The target is an Hpt domain-containing protein from Treponema phagedenis, and the sequence used here may be just one domain of it. The site is a largely helical surface that mixes hydrophobic side chains with polar and charged ones. The binder is a nanobody, numbered sequentially along its chain rather than by an antibody scheme.

Target sequence: MSMDKSTVLNASLALERLGGDTEIYDSLRKTFLEVYANDIEKSLKPVFSLPVSELFSDAEAAHVTHQLKGAALSIGAEKLGNLASEINNLLREQHTSTEQLIEQLTAMLNDLRKYYAQTRAALQA

Starting nanobody: QVQLVESGGGLVQAGGSLRLSCAASGSISDAFMMGWYRQAPGKQRELVAAIFFGDLIIYADSVKGRFTLSRDNAKNTVYLQMNSLKPEDTAVYYCNVQTDRSYWGQGTQVTVSS

Structure prediction before any mutation:
């Protein structure tokens, strides 16, 4: 994870994917900030409204992490997008929780809060 | 490995309507955007309308209220309904799908005569 896509926001990569169109990128940035508000618990309610142990059986938690992955990658938020992808993969692969999986997902969600805040700060700078 | 099939362009009088279609084939499981761009001669390419992450739809300010983007999920197809067309809408319209790379259709000409 940290070795290849560790930047909080790689606008150049996102622009390249969009054919260099800065107006499109600015529209995506604005939309991201509107959809993914400051309070991650409102924007990702299915992930943060349940005990971690229950997330492995919750289809909506898997759905919103998939959505966040796509949204983050669209604006070049590689750190956030890759972590959202890892969380989504874990939720789709496991349908029952173990102590080890709960500990793993808890750590990933702590990182998600951090990366989410970093991404929003980078988009507003 | 993504193939895009566009249809629906043509010549229309101002005030008329056209409907564009873009069907994607191949794997788009990692796509985060599908939609339409346009480019008039001598101008930069611009976004017209696109669907991001499923249900997020963005329209260019110049087409809001006149164009409507919709999707048929079963067919991996997006439609652009273009109403109240103006000569300034004349352009080549391109279907685009974004994954880790950008896939473009060959384009379809829309010409709006006054």
């Amino acid at each position: 994870m940290s070795m290849d896509k560790s930047t909080v926001l790689n606008a150049s990569l996102a622009l390249e994917r969009l054919g260099g169109d800065t107006e499109i990128y600015d529209s995506l940035r604005k939309t991201f900030l509107e959809v993914y508000a400051n309070d991650i618990e409102k924007s990702l309610k299915p992930v943060f409204s349940l005990p971690v142990s229950e997330l492995f059986s919750d289809a909506e938690a898997a759905h919103v992490t998939h959505q966040l992955k796509g949204a983050a990658l669209s604006i070049g938020a590689e750190k956030l997008g890759n972590l959202a992808s890892e969380i989504n993969n874990l939720l789709r692969e496991q349908h029952t929780s173990t102590e080890q999986l709960i500990e793993q997902l808890t750590a990933m969600l702590n990182d998600l809060r951090k990366y989410y805040a970093q991404t929003r700060a980078a988009l507003q700078a | 490995q993504v193939q895009l099939v566009e249809s629906g362009g043509g010549l229309v009088q101002a005030g008329g309507s056209l409907r564009l279609s873009c069907a994607a084939s191949g794997s788009i499981s990692d796509a985060f955007m599908m939609g339409w761009y346009r480019q008039a001669p001598g101008k930069q390419r611009e976004l017209v309308a696109a669907i991001f992450f499923g249900d997020l739809i963005i329209y260019a300010d110049s087409v809001k209220g006149r164009f409507t983007l919709s999707r048929d999920n079963a067919k991996n197809t997006v439609y652009l309904q273009m109403n109240s067309l103006k000569p300034e809408d004349t352009a080549v319209y391109y279907c685009n799908v974004q994954t880790d790379r950008s896939y473009w259709g060959q384009g379809t000409q829309v010409t709006v005569s006054s």

All structures and binding outcomes here come from computation, not from measurement.

The starting model meets the target through all three CDR loops, while framework residues Y37 and L47 rest against target I24. Every mutation is in the binder. Each variant is made from, and compared with, the incumbent: the best design so far, initially the starting nanobody.

Q: Binder F32, in CDR1, lies against target R17, G70 and S74, while S102, in CDR3, only grazes target R17. Does F32Q/S102D do anything to binding at all?

A: Yes, it is predicted to weaken it, and the incumbent stays. The variant cannot be placed reliably, so its contacts are unknown. Trading an aromatic ring for a polar amide may cost hydrophobic contact, but the new aspartate could also be responsible.

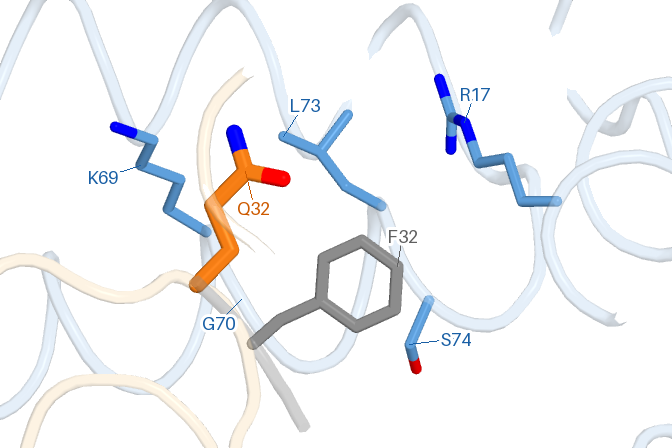
Binder mutation F32Q near target R17, G70 and S74, with the old side chain in gray, the new one in orange and target residues in blue. Throughout, dashed lines are the polar contacts of just the one model drawn; only those that persist from model to model count as bonds in the text.

Q: Besides the contacts of binder F32 with target R17, G70 and S74, CDR3 residue Q98 hydrogen-bonds to the backbone of target R17. What's the likely effect of F32Y/Q98D?

A: Likely a loss in binding, so neither mutation is kept. Again no dependable pose emerges. The tyrosine hydroxyl may be hard to accommodate, or the shorter aspartate, which cannot donate a hydrogen bond, may fail to replace glutamine.

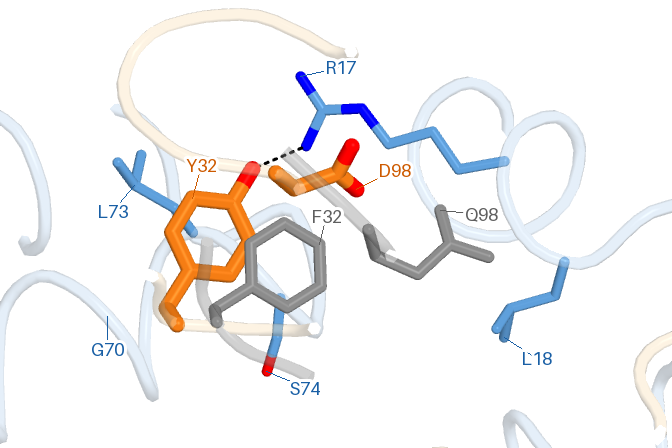
F32Y/Q98D shown with target R17, L18, G70, L73 and S74.

Q: Binder D55, in CDR2, just brushes target Q67. Is D55G favourable or unfavourable for binding?

A: Neither; it looks neutral in the prediction and is not adopted. Glycine makes no lasting contact, and binder Y37 moves from target I24 to L18. The aspartate probably contributes little.

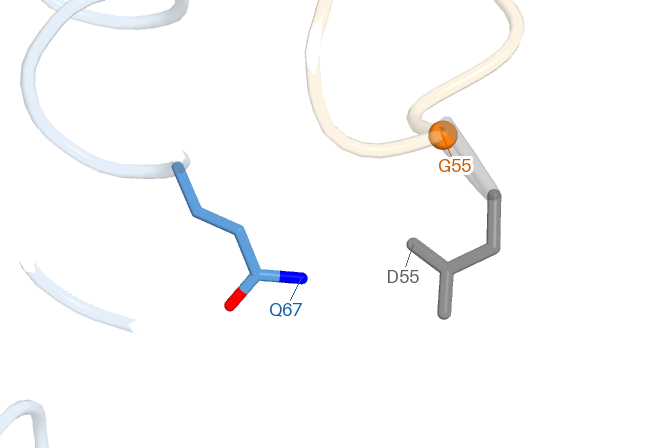
D55G beside target Q67.

Q: Binder I58, in CDR2, rests on target T31. Does I58N change binding at all?

A: Not really, it's predicted to be neutral, and the incumbent stands. Asparagine only skims target T31 and E34, while binder F32 loses target R17 and binder L56 loses target T31. These losses carry no clear penalty, which the contacts alone don't explain.

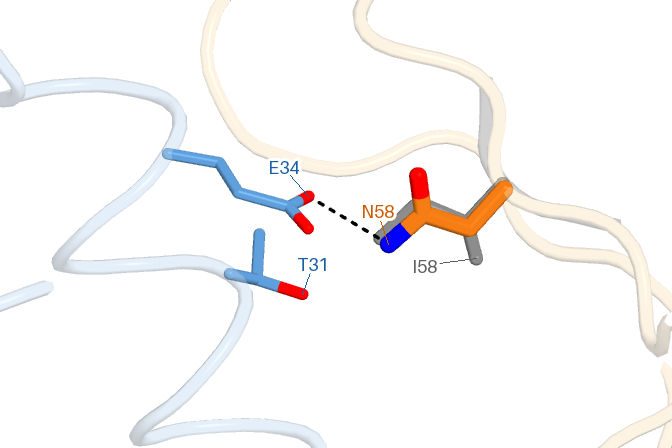
I58N near target T31 and E34, with the old binder laid onto the new pose.

Q: Binder D100, in CDR3, has only a glancing contact with target R17. What's the likely effect of D100Q?

A: Likely no real change, so aspartate remains. The variant's pose is uncertain, which calls for caution. The result does suggest that a negative charge here is not essential, despite the nearby arginine.

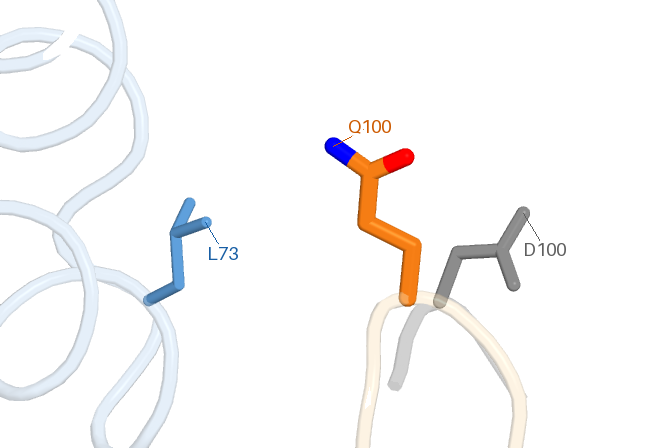
D100Q near target L73, with the variant laid onto the earlier design's pose.

Q: Binder F52, in CDR2, sits against target L28, and binder Q98 hydrogen-bonds to the target R17 backbone. Is F52L/Q98E favourable or unfavourable for binding?

A: Unfavourable, by prediction, and it is dropped. There is no trustworthy pose to inspect. Leucine offers less surface than phenylalanine, and glutamate lacks the donor group of glutamine. Both variants with an acid at position 98 fare worse, but each carries a second mutation, so the cause stays open.

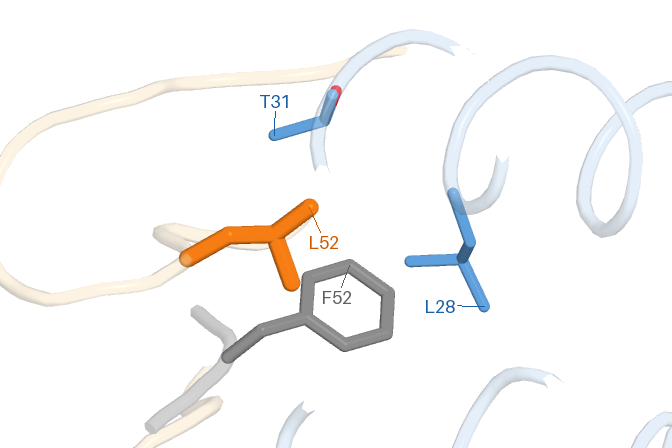
F52L shown with target L28 and T31.

Q: Binder I58 still rests on target T31. Does I58Y do anything to binding?

A: Not really; the computed outcome is neutral and isoleucine stays. The pose shifts, and tyrosine meets target I24. Binder F32, Y37 and F53 lose their contacts with target R17, I24 and G70, respectively. The ring's new contact may simply offset those losses.

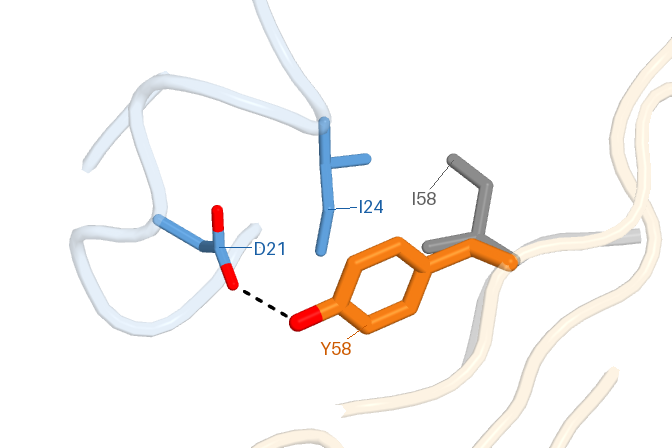
I58Y near target D21 and I24, with the old binder laid onto the new pose.

Q: Binder M34, in CDR1, has no stable contact with the target. What's the likely effect of M34I?

A: Likely no real change, and it is not carried forward. Isoleucine also stays off the target, yet the pose moves. Binder F52 gains target T31 and binder W104 gains target I24, while binder F32 loses target R17 and binder L56 loses target T31. Any effect is presumably indirect, through the nanobody's own packing.

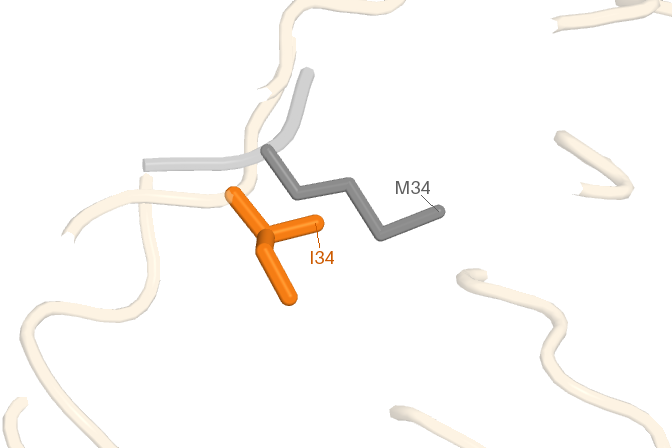
M34I, with no target residue close enough to be drawn.

Q: Binder G54, in CDR2, has no side chain and no consistent target contact. Is G54L favourable or unfavourable for binding?

A: Favourable, according to the prediction, and this variant becomes the incumbent. Leucine reaches target V35 and Q67. Binder F52 also picks up target L18, although binder Y37 leaves target I24 and binder I58 leaves target T31. The gain plausibly comes from covering nonpolar surface that glycine leaves bare, including the carbon stem of the target glutamine.

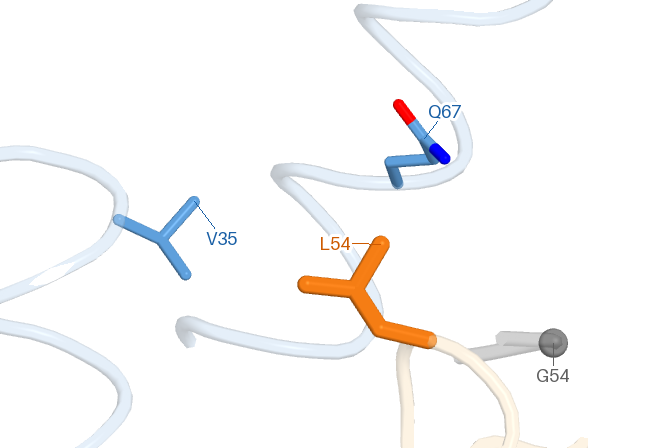
G54L beside target V35 and Q67.

Q: Binder M33, in CDR1, makes no sustained contact with the target. Does M33Q do anything to binding at all?

A: Yes, it is predicted to strengthen it, so the incumbent now carries M33Q/G54L. Glutamine forms a hydrogen bond to the backbone of target R17. It is about as long as methionine but ends in an amide, which probably lets it satisfy a polar backbone group that methionine cannot.

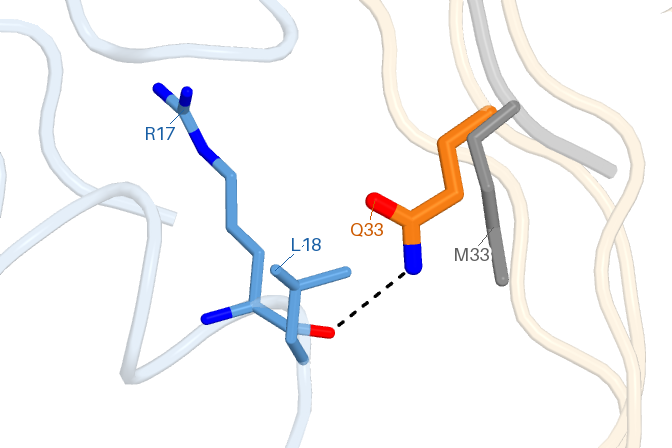
M33Q next to target R17 and L18.

Q: Binder F52 now lies against target L18 and L28. What's the likely effect of F52M?

A: Likely no real change, and phenylalanine is retained. Methionine keeps target L28 but not L18. A flexible hydrophobic side chain seems sufficient here, so the ring itself may be dispensable.

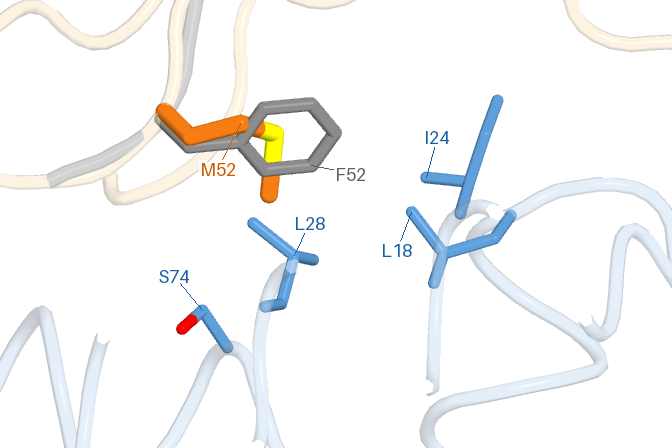
F52M among target L18, I24, L28 and S74.

Q: In the incumbent, binder F32 covers target R17, G70, L73 and S74, and binder L54 touches target V35 and Q67. Is F32I/L54Y favourable or unfavourable for binding?

A: Strongly unfavourable in the prediction, and it is discarded. Isoleucine keeps only target S74, and tyrosine lies against target H66, Q67 and G70. The pose shifts, binder Q33 and Y37 both lose hydrogen bonds to the target R17 backbone, and binder F52 loses target L18. Isoleucine may be too small to span the patch, or the bulky tyrosine may push the binder out of register; this variant cannot separate the two.

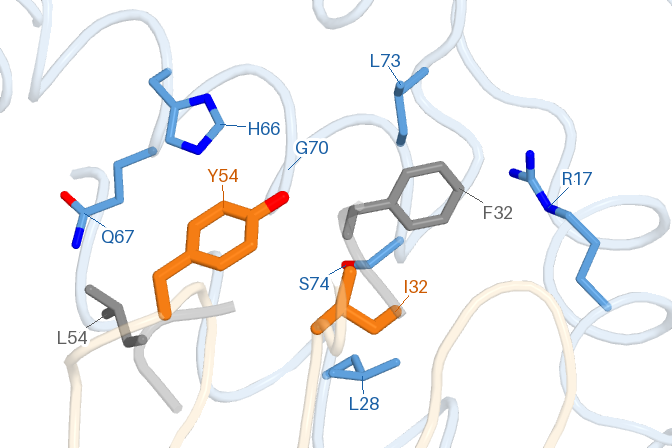
F32I/L54Y with target R17, H66, Q67, G70, L73 and S74.

Q: Binder L54 again starts against target V35 and Q67. Does L54M make any difference to binding?

A: Not really, it's modelled as neutral, and leucine stays. Methionine holds on to target Q67 but not V35. The advantage over glycine therefore seems to come from a medium-sized hydrophobic side chain, without depending on one exact contact.

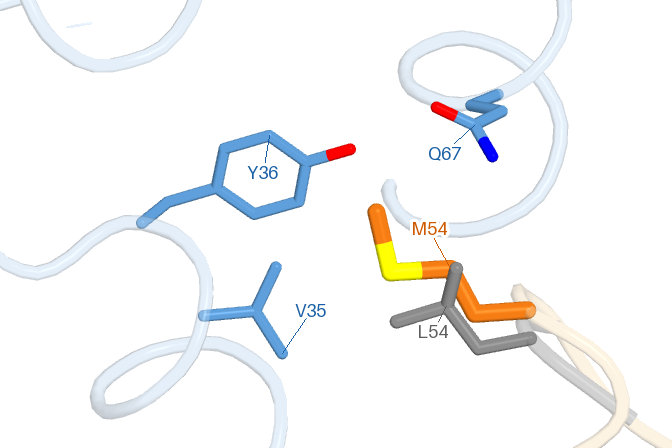
L54M near target V35, Y36 and Q67.

Q: Binder R101, in CDR3, does not regularly touch the target. What's the likely effect of R101K?

A: Likely no real change, so the incumbent is unaltered. Lysine makes no stable contact either. Keeping the same charge away from the interface would be expected to matter little.

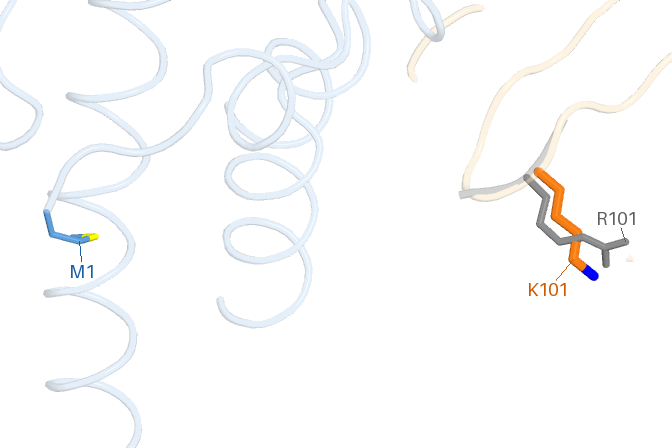
R101K shown with target M1.

Q: Binder F53, in CDR2, nestles against target T31, F32, A71 and S74. Is F53I favourable or unfavourable for binding?

A: Unfavourable, with a large predicted loss, so it is not kept. Isoleucine touches target Q67, G70 and A71 instead. Binder F32 loses target R17, and the hydrogen bond from binder Q33 to that residue's backbone disappears. A short, branched side chain probably cannot fill the ring's space, and the disturbance appears to spread to CDR1.

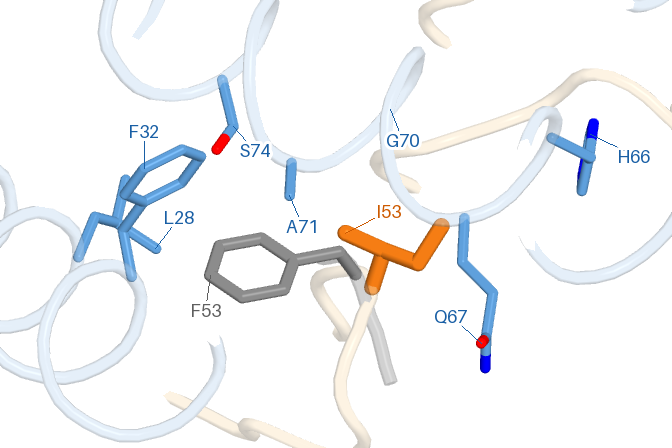
F53I among target F32, Q67, G70, A71 and S74.

Q: Binder T99, in CDR3, has no persistent target contact. Does T99V do anything to binding at all?

A: Not really; it is predicted to be neutral and is left behind. Valine has nearly the shape of threonine and likewise stays clear of the target, so its extra hydrophobicity presumably has nothing to cover.

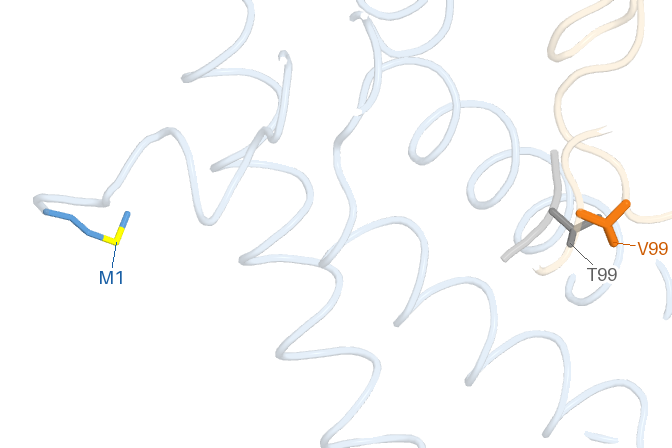
T99V shown with target M1.

Q: Binder F53 remains against target T31, F32, A71 and S74. What's the likely effect of F53M?

A: Likely a loss in binding, though a smaller one than with isoleucine, and the incumbent holds. Methionine touches only target G70. Since both hydrophobic replacements fall short, this spot seems to need the broad, flat shape of the ring.

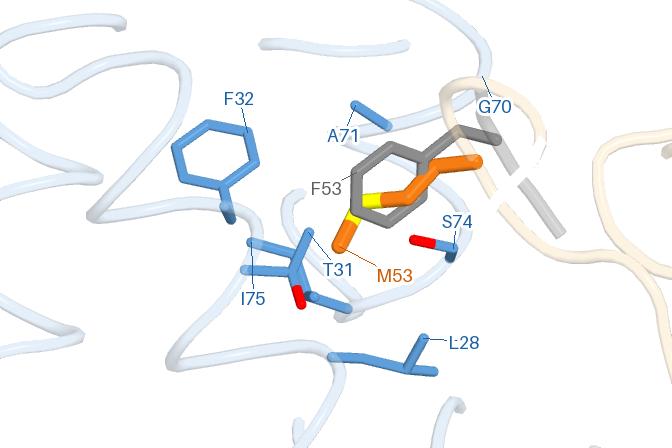
F53M among target T31, F32, G70, A71 and S74.

Q: Binder I58 now leans on target I24 and L28, while binder D100 has no lasting contact. Is I58L/D100M favourable or unfavourable for binding?

A: Favourable, with a large predicted gain, and both mutations enter the incumbent. Leucine keeps target I24 and L28 and adds S27, while methionine reaches target L73. Leucine's different branching may fit the helix better, and methionine may bury a hydrophobic surface that aspartate suits poorly. Neither is tested alone, so the credit cannot be divided.

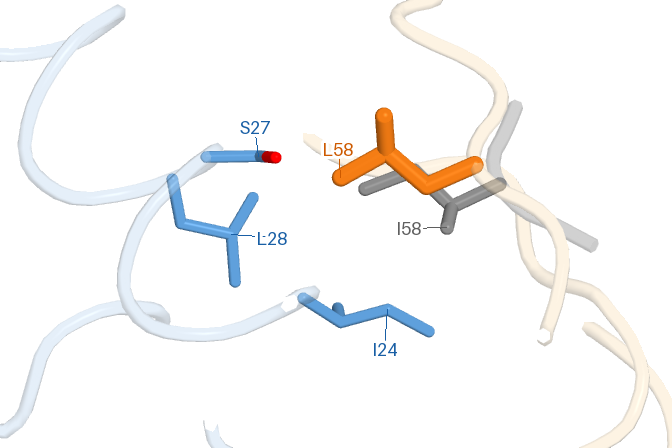
I58L against target I24, S27 and L28.

The best design overall carries M33Q/G54L/I58L/D100M. It is predicted to bind far better than the starting nanobody, and its interface is modelled with confidence.

Final nanobody: QVQLVESGGGLVQAGGSLRLSCAASGSISDAFQMGWYRQAPGKQRELVAAIFFLDLILYADSVKGRFTLSRDNAKNTVYLQMNSLKPEDTAVYYCNVQTMRSYWGQGTQVTVSS

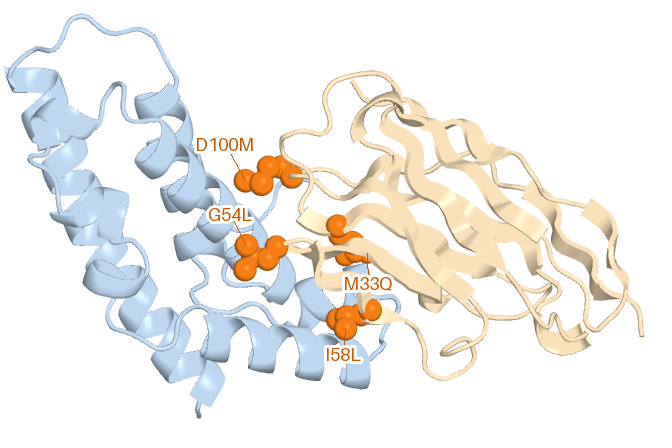
The whole final complex, with the target in pale blue, the binder in pale orange and side chains that differ from the start as orange spheres.

The predictions favour an aromatic centre with hydrophobic side chains around it. Phenylalanine at binder position 53, against target T31, F32, A71 and S74, has the clearest support. Binder F32, over target R17, G70, L73 and S74, also looks worth keeping, although it is only ever replaced alongside another mutation.

Around that centre, the models favour phenylalanine or methionine at binder position 52, facing target L28, and leucine or methionine at 54, near target V35 and Q67. They also favour the pairing of binder L58, on target I24, S27 and L28, with binder M100, on target L73. Binder L47 adds contact with target L18 and I24, and binder L56 with target T31.

Polar groups are favoured where they find a partner. Glutamine at binder position 33 improves predicted binding, although its hydrogen bond is not among the final model's contacts. There, binder Y37 hydrogen-bonds to the target R17 backbone and binder Q98 lies against that residue. The backbone of binder S29 hydrogen-bonds to target H66, and binder D30 forms a salt bridge with target K69.

The predictions argue against giving up the ring at binder position 53 and, less firmly, against replacing binder F32 or placing an acid at 98 or tyrosine at 54. They offer little reward for conservative swaps at binder positions 34, 99 and 101, which make no stable contact with the target.